Designing a nanobody against an anaerobic benzoate catabolism regulator

The target is a bacterial transcriptional regulator of anaerobic benzoate catabolism, or possibly one domain of it.

Target sequence: MSVLIKKNVQIIERNGKPEYAVLPYDDYIALTGYDNGQTVPHEVVEMMVVDDMSIIKAWRKYLGLTQKNVAAKAGISQSALAQIERAGQNPHRNTLVKLAKAMNLQLEQLDLEEN

Starting nanobody (VHH): QVQLVESGGGLVQAGGSLRLSCAASGAFADAYISTWFRQAPGKEREFVAAVFTGDGKTTYLPSVKGRFTISRDNAKNTVYLQMSSLKPEDTAVYYCGGIRRASLGSGRFKRYWGQGTQVTVSS

Structure prediction before any mutation:
């Protein structure tokens, strides 16, 4: 007699012992917290590391966006964005939320802690 | 908490070789990218080499390409920089570093730096 532990989980047994569980991909992500490829492209990370760019500037350049347009969409001045984009800055979370929305990114893709 | 400790530096004659090691405490498998930087007296810190954890892609400073090799041993939580054909201009303090997630499944990134190890190449 097999009974699903959760609504969408199937247990595969080998030699009478549970060995594998099959579950929807979204449930797997929710249970494990696995971040499957939604992070930061290699190109953005290379700009940060090789060219010493902030994560915000690297993303903006990767996306082909201007400071003027991003600042306007984020509701800040272009000079404020220029200051935020300097390497080693730790912008406030509410600023990161505005910038992520302006660049059509998830907040987690911009949230880097500098020493 | 992740701490990075470099070792393997020292004095070597031009043309010689050294292997630098960077041991990481904690969950080294969570590193997104591992790096080496260097800083010579009176100069700004410069990028030397990087390796991505996922696909093993490497990037090198052009002046060290072909002479230096970055590698990673996940089982030992250690990143290496194999340096060969060393030149006096390679003299610097070498720092390992990297970018990693604060925890597995977290969206938040954190940049780490080591304390540095001195490499001196005599002519």
């Amino acid at each position: 007699m097999s009974v699903l532990i959760k609504k969408n989980v199937q247990i595969i047994e080998r030699n009478g012992k549970p060995e594998y569980a099959v579950l929807p991909y979204d449930d797997y992500i929710a249970l494990t917290g696995y971040d499957n490829g939604q992070t930061v492209p290699h190109e953005v990370v290379e700009m940060m590391v090789v060219d010493d760019m902030s994560i915000i500037k690297a993303w903006r350049k990767y996306l082909g966006l201007t400071q003027k347009n991003v600042a306007a969409k984020a509701g800040i001045s272009q000079s404020a964005l220029a200051q935020i984009e300097r390497a080693g800055q730790n912008p406030h979370r509410n600023t990161l939320v505005k910038l992520a929305k302006a660049m059509n990114l998830q907040l987690e893709q911009l949230d880097l802690e500098e020493n | 908490q992740v701490q990075l400790v470099e070792s393997g530096g020292g004095l070597v004659q031009a043309g010689g070789s050294l292997r630098l090691s960077c041991a990481a405490s904690g969950a080294f498998a969570d590193a997104y990218i591992s790096t080496w930087f260097r800083q010579a007296p009176g100069k700004e810190r410069e990028f030397v080499a990087a390796v991505f954890t996922g696909d093993g892609k490497t990037t090198y400073l052009p002046s060290v390409k072909g002479r230096f090799t970055i590698s990673r041993d996940n089982a030992k939580n250690t990143v290496y920089l194999q340096m060969s054909s060393l030149k006096p201009e390679d003299t610097a303090v070498y720092y390992c570093g990297g970018i990693r997630r604060a925890s597995l499944g977290s969206g938040r990134f954190k940049r780490y730096w080591g304390q540095g190890t001195q490499v001196t190449v005599s002519s």

The target's site includes a helix carrying H42, V45, E46, M48, V49 and V50, the loop around V40, and an acidic tail from D111 to N115. Numbering is sequential along each chain and follows no antibody scheme. All structures and effects on binding here are computed, not measured.

If the binder carried K57T+I99G+L104M, would it bind more strongly? No, predicted binding is far weaker than that of the starting design. K57 in CDR2 forms a salt bridge with target E46, while in CDR3, I99 grazes target M48, V49 and L112, and L104 has no lasting contact. The variant cannot be placed reliably on the target. Losing the charge or loosening CDR3 with glycine could hurt, but no single mutation can be blamed.

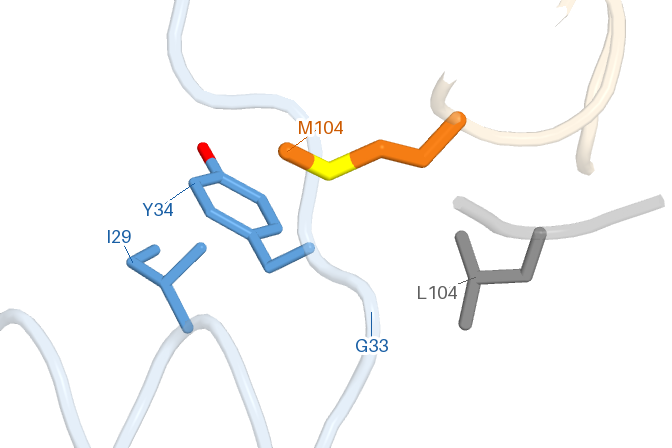
L104M is overlaid on the earlier pose near target I29, G33 and Y34, with the old side chain gray, the new one orange and target residues blue. These views use one predicted model apiece and draw its polar contacts as dashes; the discussion ignores those that don't recur across predictions.

Is T35V enhancing, neutral or detrimental? Its predicted effect on affinity is neutral, so the starting design stays. Threonine and valine are similar in shape, and either rests against target V49 from this CDR1 position. Binder I99 also settles against target M48, without evident benefit.

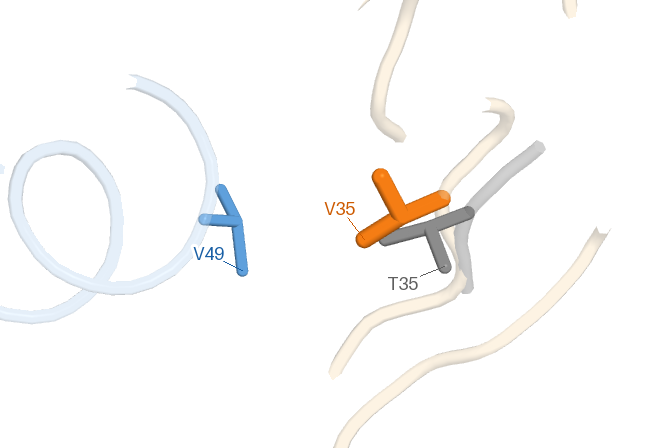
T35V is shown beside target V49.

Does F109W bring stronger binding than the best design so far? No, modelled binding is about the same, and the mutation is left behind. This CDR3 residue forms a backbone hydrogen bond with target E113, which either side chain allows. Tryptophan adds a backbone bond to target D111 and touches L112, but extra contacts need not make a better interface.

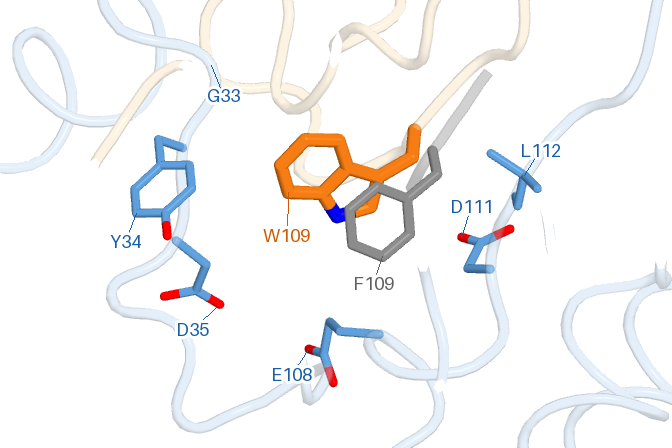
F109W is shown near target Y34, D111 and L112, with the old binder overlaid on the new pose.

Would Y32E+A102S+K110R mature affinity? No, it erodes predicted affinity and is dropped. In CDR1, Y32 hydrogen-bonds to the backbone of target V40 and leans on V45, whereas E32 finds no stable partner here. Binder D55 also loses its bond to target H42. In CDR3, position 102 stays unengaged, and R110 keeps the salt bridge to target E113 without lysine's packing. The losses do not single out one mutation.

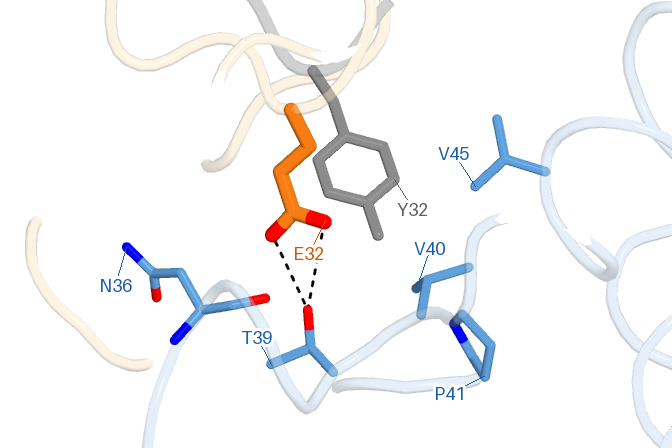
Y32E is shown near target V40, P41 and V45.

How does the I33Y variant fare? It is predicted to fare better and becomes the best design so far. Isoleucine at this CDR1 position touches target V45 and V49, and the larger tyrosine also reaches H42, plausibly covering the helix better. The pose shifts: binder Y32 trades its bond to target V40 for one to H42, and framework residues F37 and R45 meet target D52. Binder T35 and F52 let go of target V49 and V45, respectively.

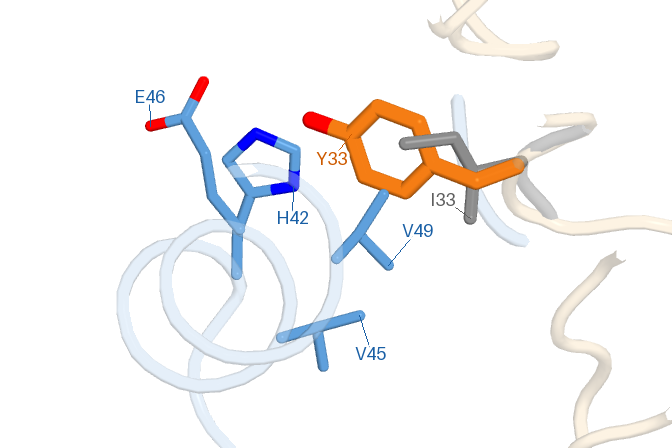
I33Y is shown with target H42, V45, E46 and V49, with the old binder overlaid on the new pose.

If the binder carried F52I, would binding strengthen? No, it is expected to weaken, so F52 stays. Both side chains reach from CDR2 to target H42, though a flat ring may suit histidine better than a branched chain. Binder R45 also leaves target D52, while F109 gains a backbone bond to target D111.

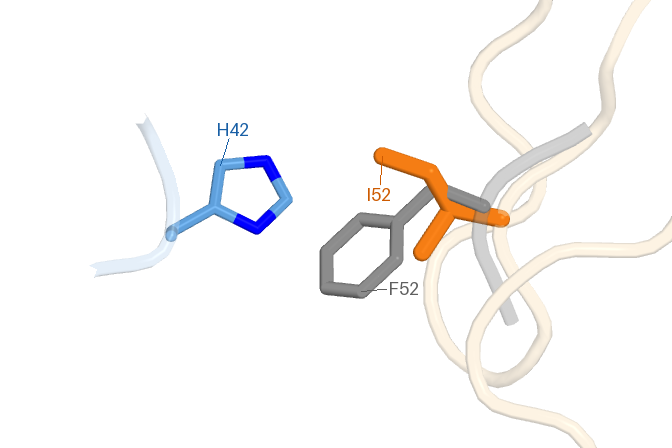
F52I is shown beside target H42, with the old binder overlaid on the new pose.

Is F52Y enhancing, neutral or detrimental? It is computed to be neutral and is not adopted here. The pose shifts, but tyrosine lies against target H42 as phenylalanine does. This fits a preference for an aromatic ring, with the hydroxyl adding little.

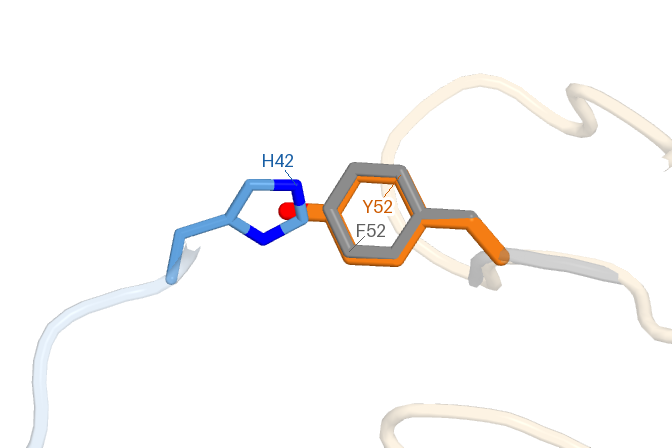
F52Y is shown beside target H42, with the old binder overlaid on the new pose.

Does G54D bring stronger binding? No, predicted binding weakens greatly, and glycine stays. G54 in CDR2 only brushes target D27, and the variant has no dependable pose. Aspartate may repel that acidic neighbor, crowd it or strain a turn that needs glycine.

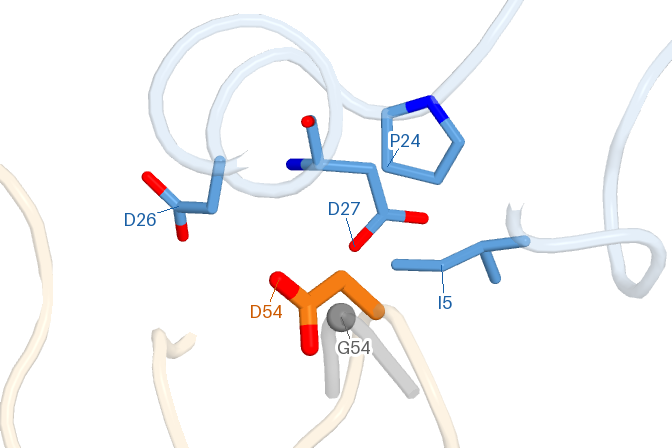
G54D is overlaid on the earlier pose near target I5, P24, D26 and D27.

Would Y33F count as affinity-maturing? No, predicted affinity falls sharply, and tyrosine stays. Phenylalanine still covers target H42, V45 and V49 and even reaches E46. However, binder F37 and R45 lose target D52, and framework W113 loses its backbone bond to target N115. Only a hydroxyl is removed, so it appears important, although the local contacts do not explain so large a drop.

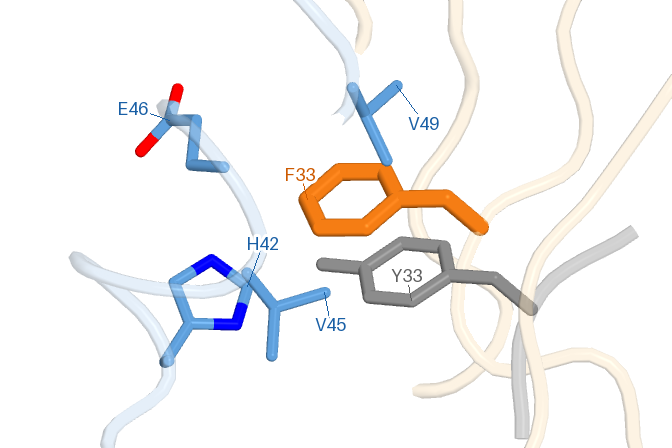
Y33F is shown with target H42, V45, E46 and V49.

How does F52Y+G107A+F109L compare with the best design so far? It is predicted to fare better, and all three mutations carry forward. Y52 remains against target H42. In CDR3, G107 only skims target Q38 to V40, whereas A107 rests on target E108 and Q109. Binder L109 keeps the backbone bond to target E113 and the contact with V40, exchanging V45 for M48. Binder Y33 takes over from Y32 in hydrogen-bonding to target H42. Since F52Y alone is neutral, a snugger CDR3 is a plausible cause, but neither CDR3 mutation is tested alone.

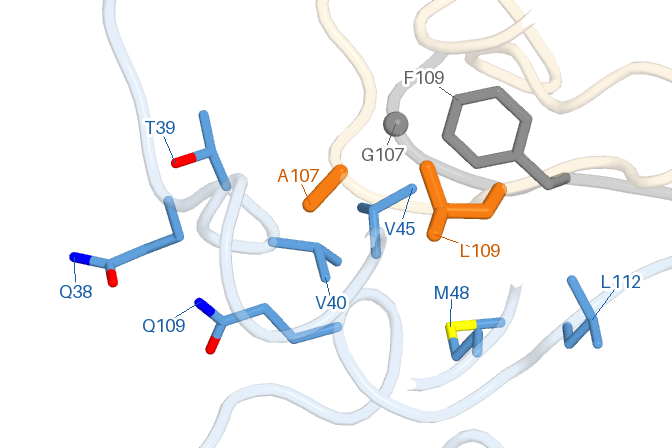
F109L and G107A are shown among target T39, V40, V45, M48 and Q109.

If the binder carried R101Y, would it hold the target more tightly? No, modelled binding stays about the same, and arginine remains. R101 in CDR3 forms a salt bridge with target D35 and touches T39, while tyrosine instead bonds to the backbone of target V40. Binder R108 gains packing against target E113 as L104 loses target D26, so the exchanges may cancel.

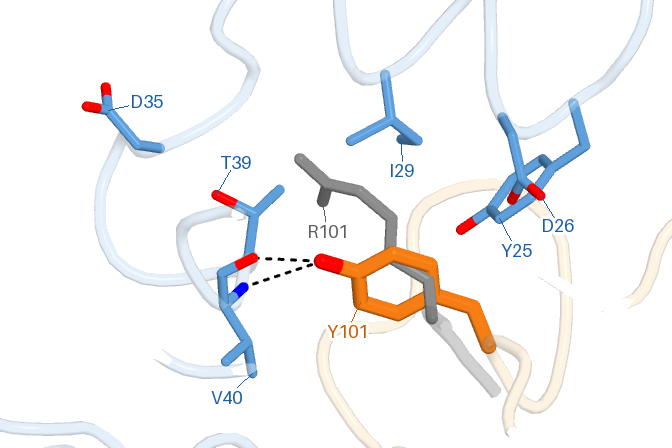
R101Y is shown near target D26, D35, T39 and V40.

Is Y32E on its own enhancing, neutral or detrimental? It is predicted to be enhancing and joins the best design so far. Y32 now simply leans on target V45, whereas glutamate hydrogen-bonds to target H42, a good partner for a carboxylate. Binder R101 moves from target D35 to the V40 backbone, and binder L109 picks up target V45. The same mutation belongs to an earlier losing variant, so its effect may depend on the surrounding residues, or its companions there may have masked it.

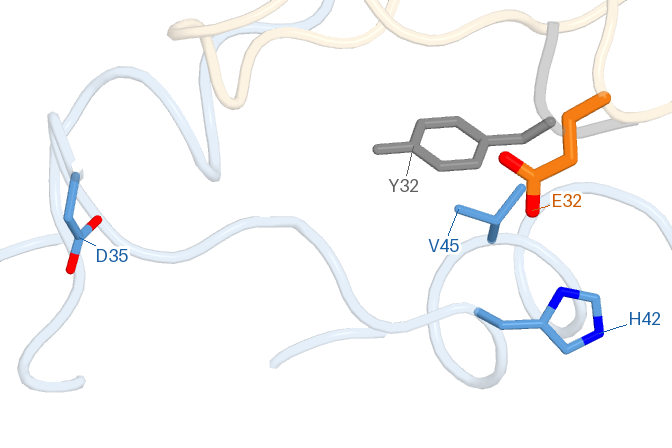
Y32E is shown with target D35, H42 and V45.

Does R101Y strengthen binding with E32 in place? No, computed binding weakens, and arginine stays. R101 already bonds to the backbone of target V40, so tyrosine merely reproduces that contact. Meanwhile binder E32 loses its bond to target H42, and R108 loses packing against target E113, which may explain why a previously neutral mutation now costs something.

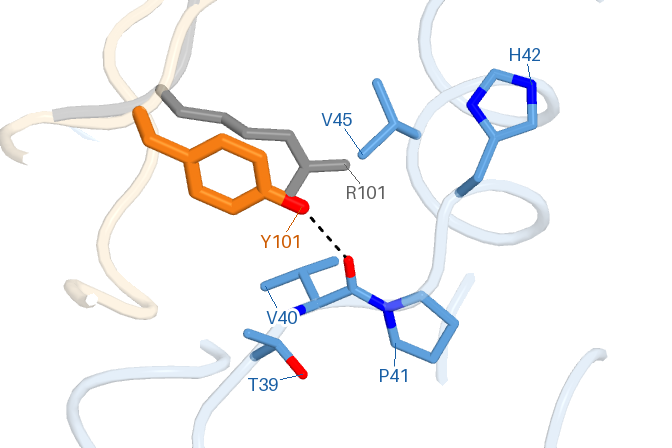
R101Y is shown near target T39, V40, H42 and V45.

Would E32N mature affinity? No, it erodes predicted affinity, so glutamate stays. The shorter, uncharged asparagine loses the bond to target H42 and finds no steady replacement. Binder R101 and L109 also release target V40 and V45, respectively. Glutamate's reach or charge probably helps organize this patch.

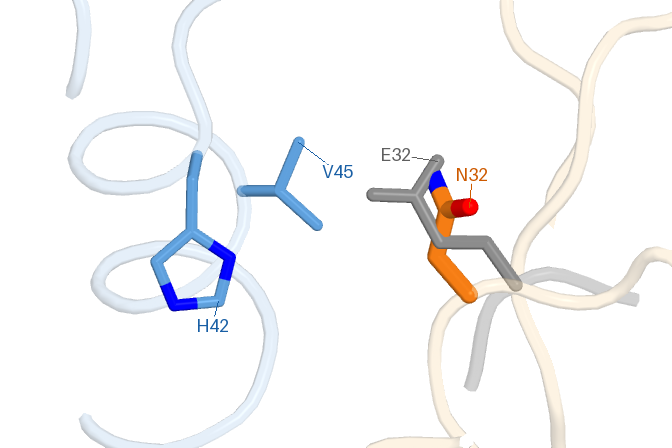
E32N is shown beside target H42 and V45.

How does Y33S+R108D+L109Y fare? It is predicted to fare far worse and is discarded. No reliable pose emerges, so only the old contacts offer clues. Serine removes the ring that spans the target helix, aspartate puts a negative charge where R108 pairs with target D111 and E113, and tyrosine may crowd leucine's place among target V40, V45 and M48. Any of these could contribute.

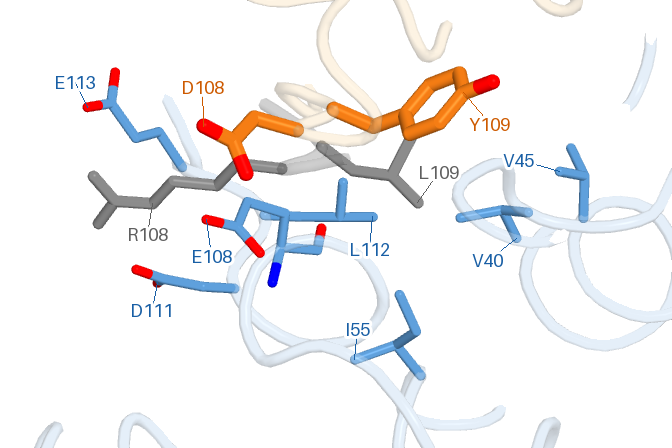
L109Y and R108D are shown with target V40, V45, D111 and E113.

If the binder carried K110R, would binding get stronger? No, it is expected to stay about level, and lysine remains. Both long, positive side chains lie against target E113 and form a salt bridge with it. An added contact between binder E32 and target V45 brings no clear gain.

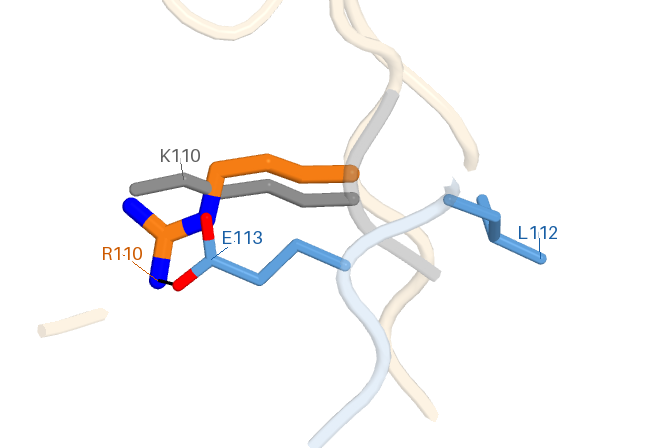
K110R is shown beside target L112 and E113.

The best design overall carries Y32E+I33Y+F52Y+G107A+F109L. Its interface is modelled with confidence, and its predicted binding is far better than that of the starting design.

Final sequence: QVQLVESGGGLVQAGGSLRLSCAASGAFADAEYSTWFRQAPGKEREFVAAVYTGDGKTTYLPSVKGRFTISRDNAKNTVYLQMSSLKPEDTAVYYCGGIRRASLGSARLKRYWGQGTQVTVSS

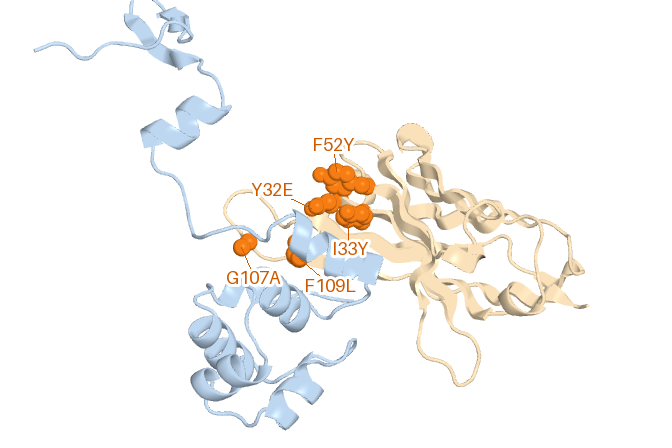
The final complex shows the target in pale blue and the binder in pale orange, with side chains that differ from the start as orange spheres.

What does this target want from a binder? Along the helix, the predictions favor tyrosine at binder position 33, covering target V45, E46 and V49 and hydrogen-bonding to H42. In that setting they favor glutamate at 32 and an aromatic ring at 52, both meeting the same histidine. Framework F47 covers target V49 and V50, while F37 and R45 meet target D52.

In CDR3, the favored design has arginine at 101 bonding to the target V40 backbone, with small A107 and hydrophobic L109, which are supported only as part of a combination. The acidic tail is met by arginine at binder position 108, lysine or arginine at 110, and backbone bonds from 109 and 111. The predictions argue against removing the hydroxyl at binder position 33, and against asparagine at 32, isoleucine at 52, aspartate at 54, or tyrosine at 101 once E32 is present.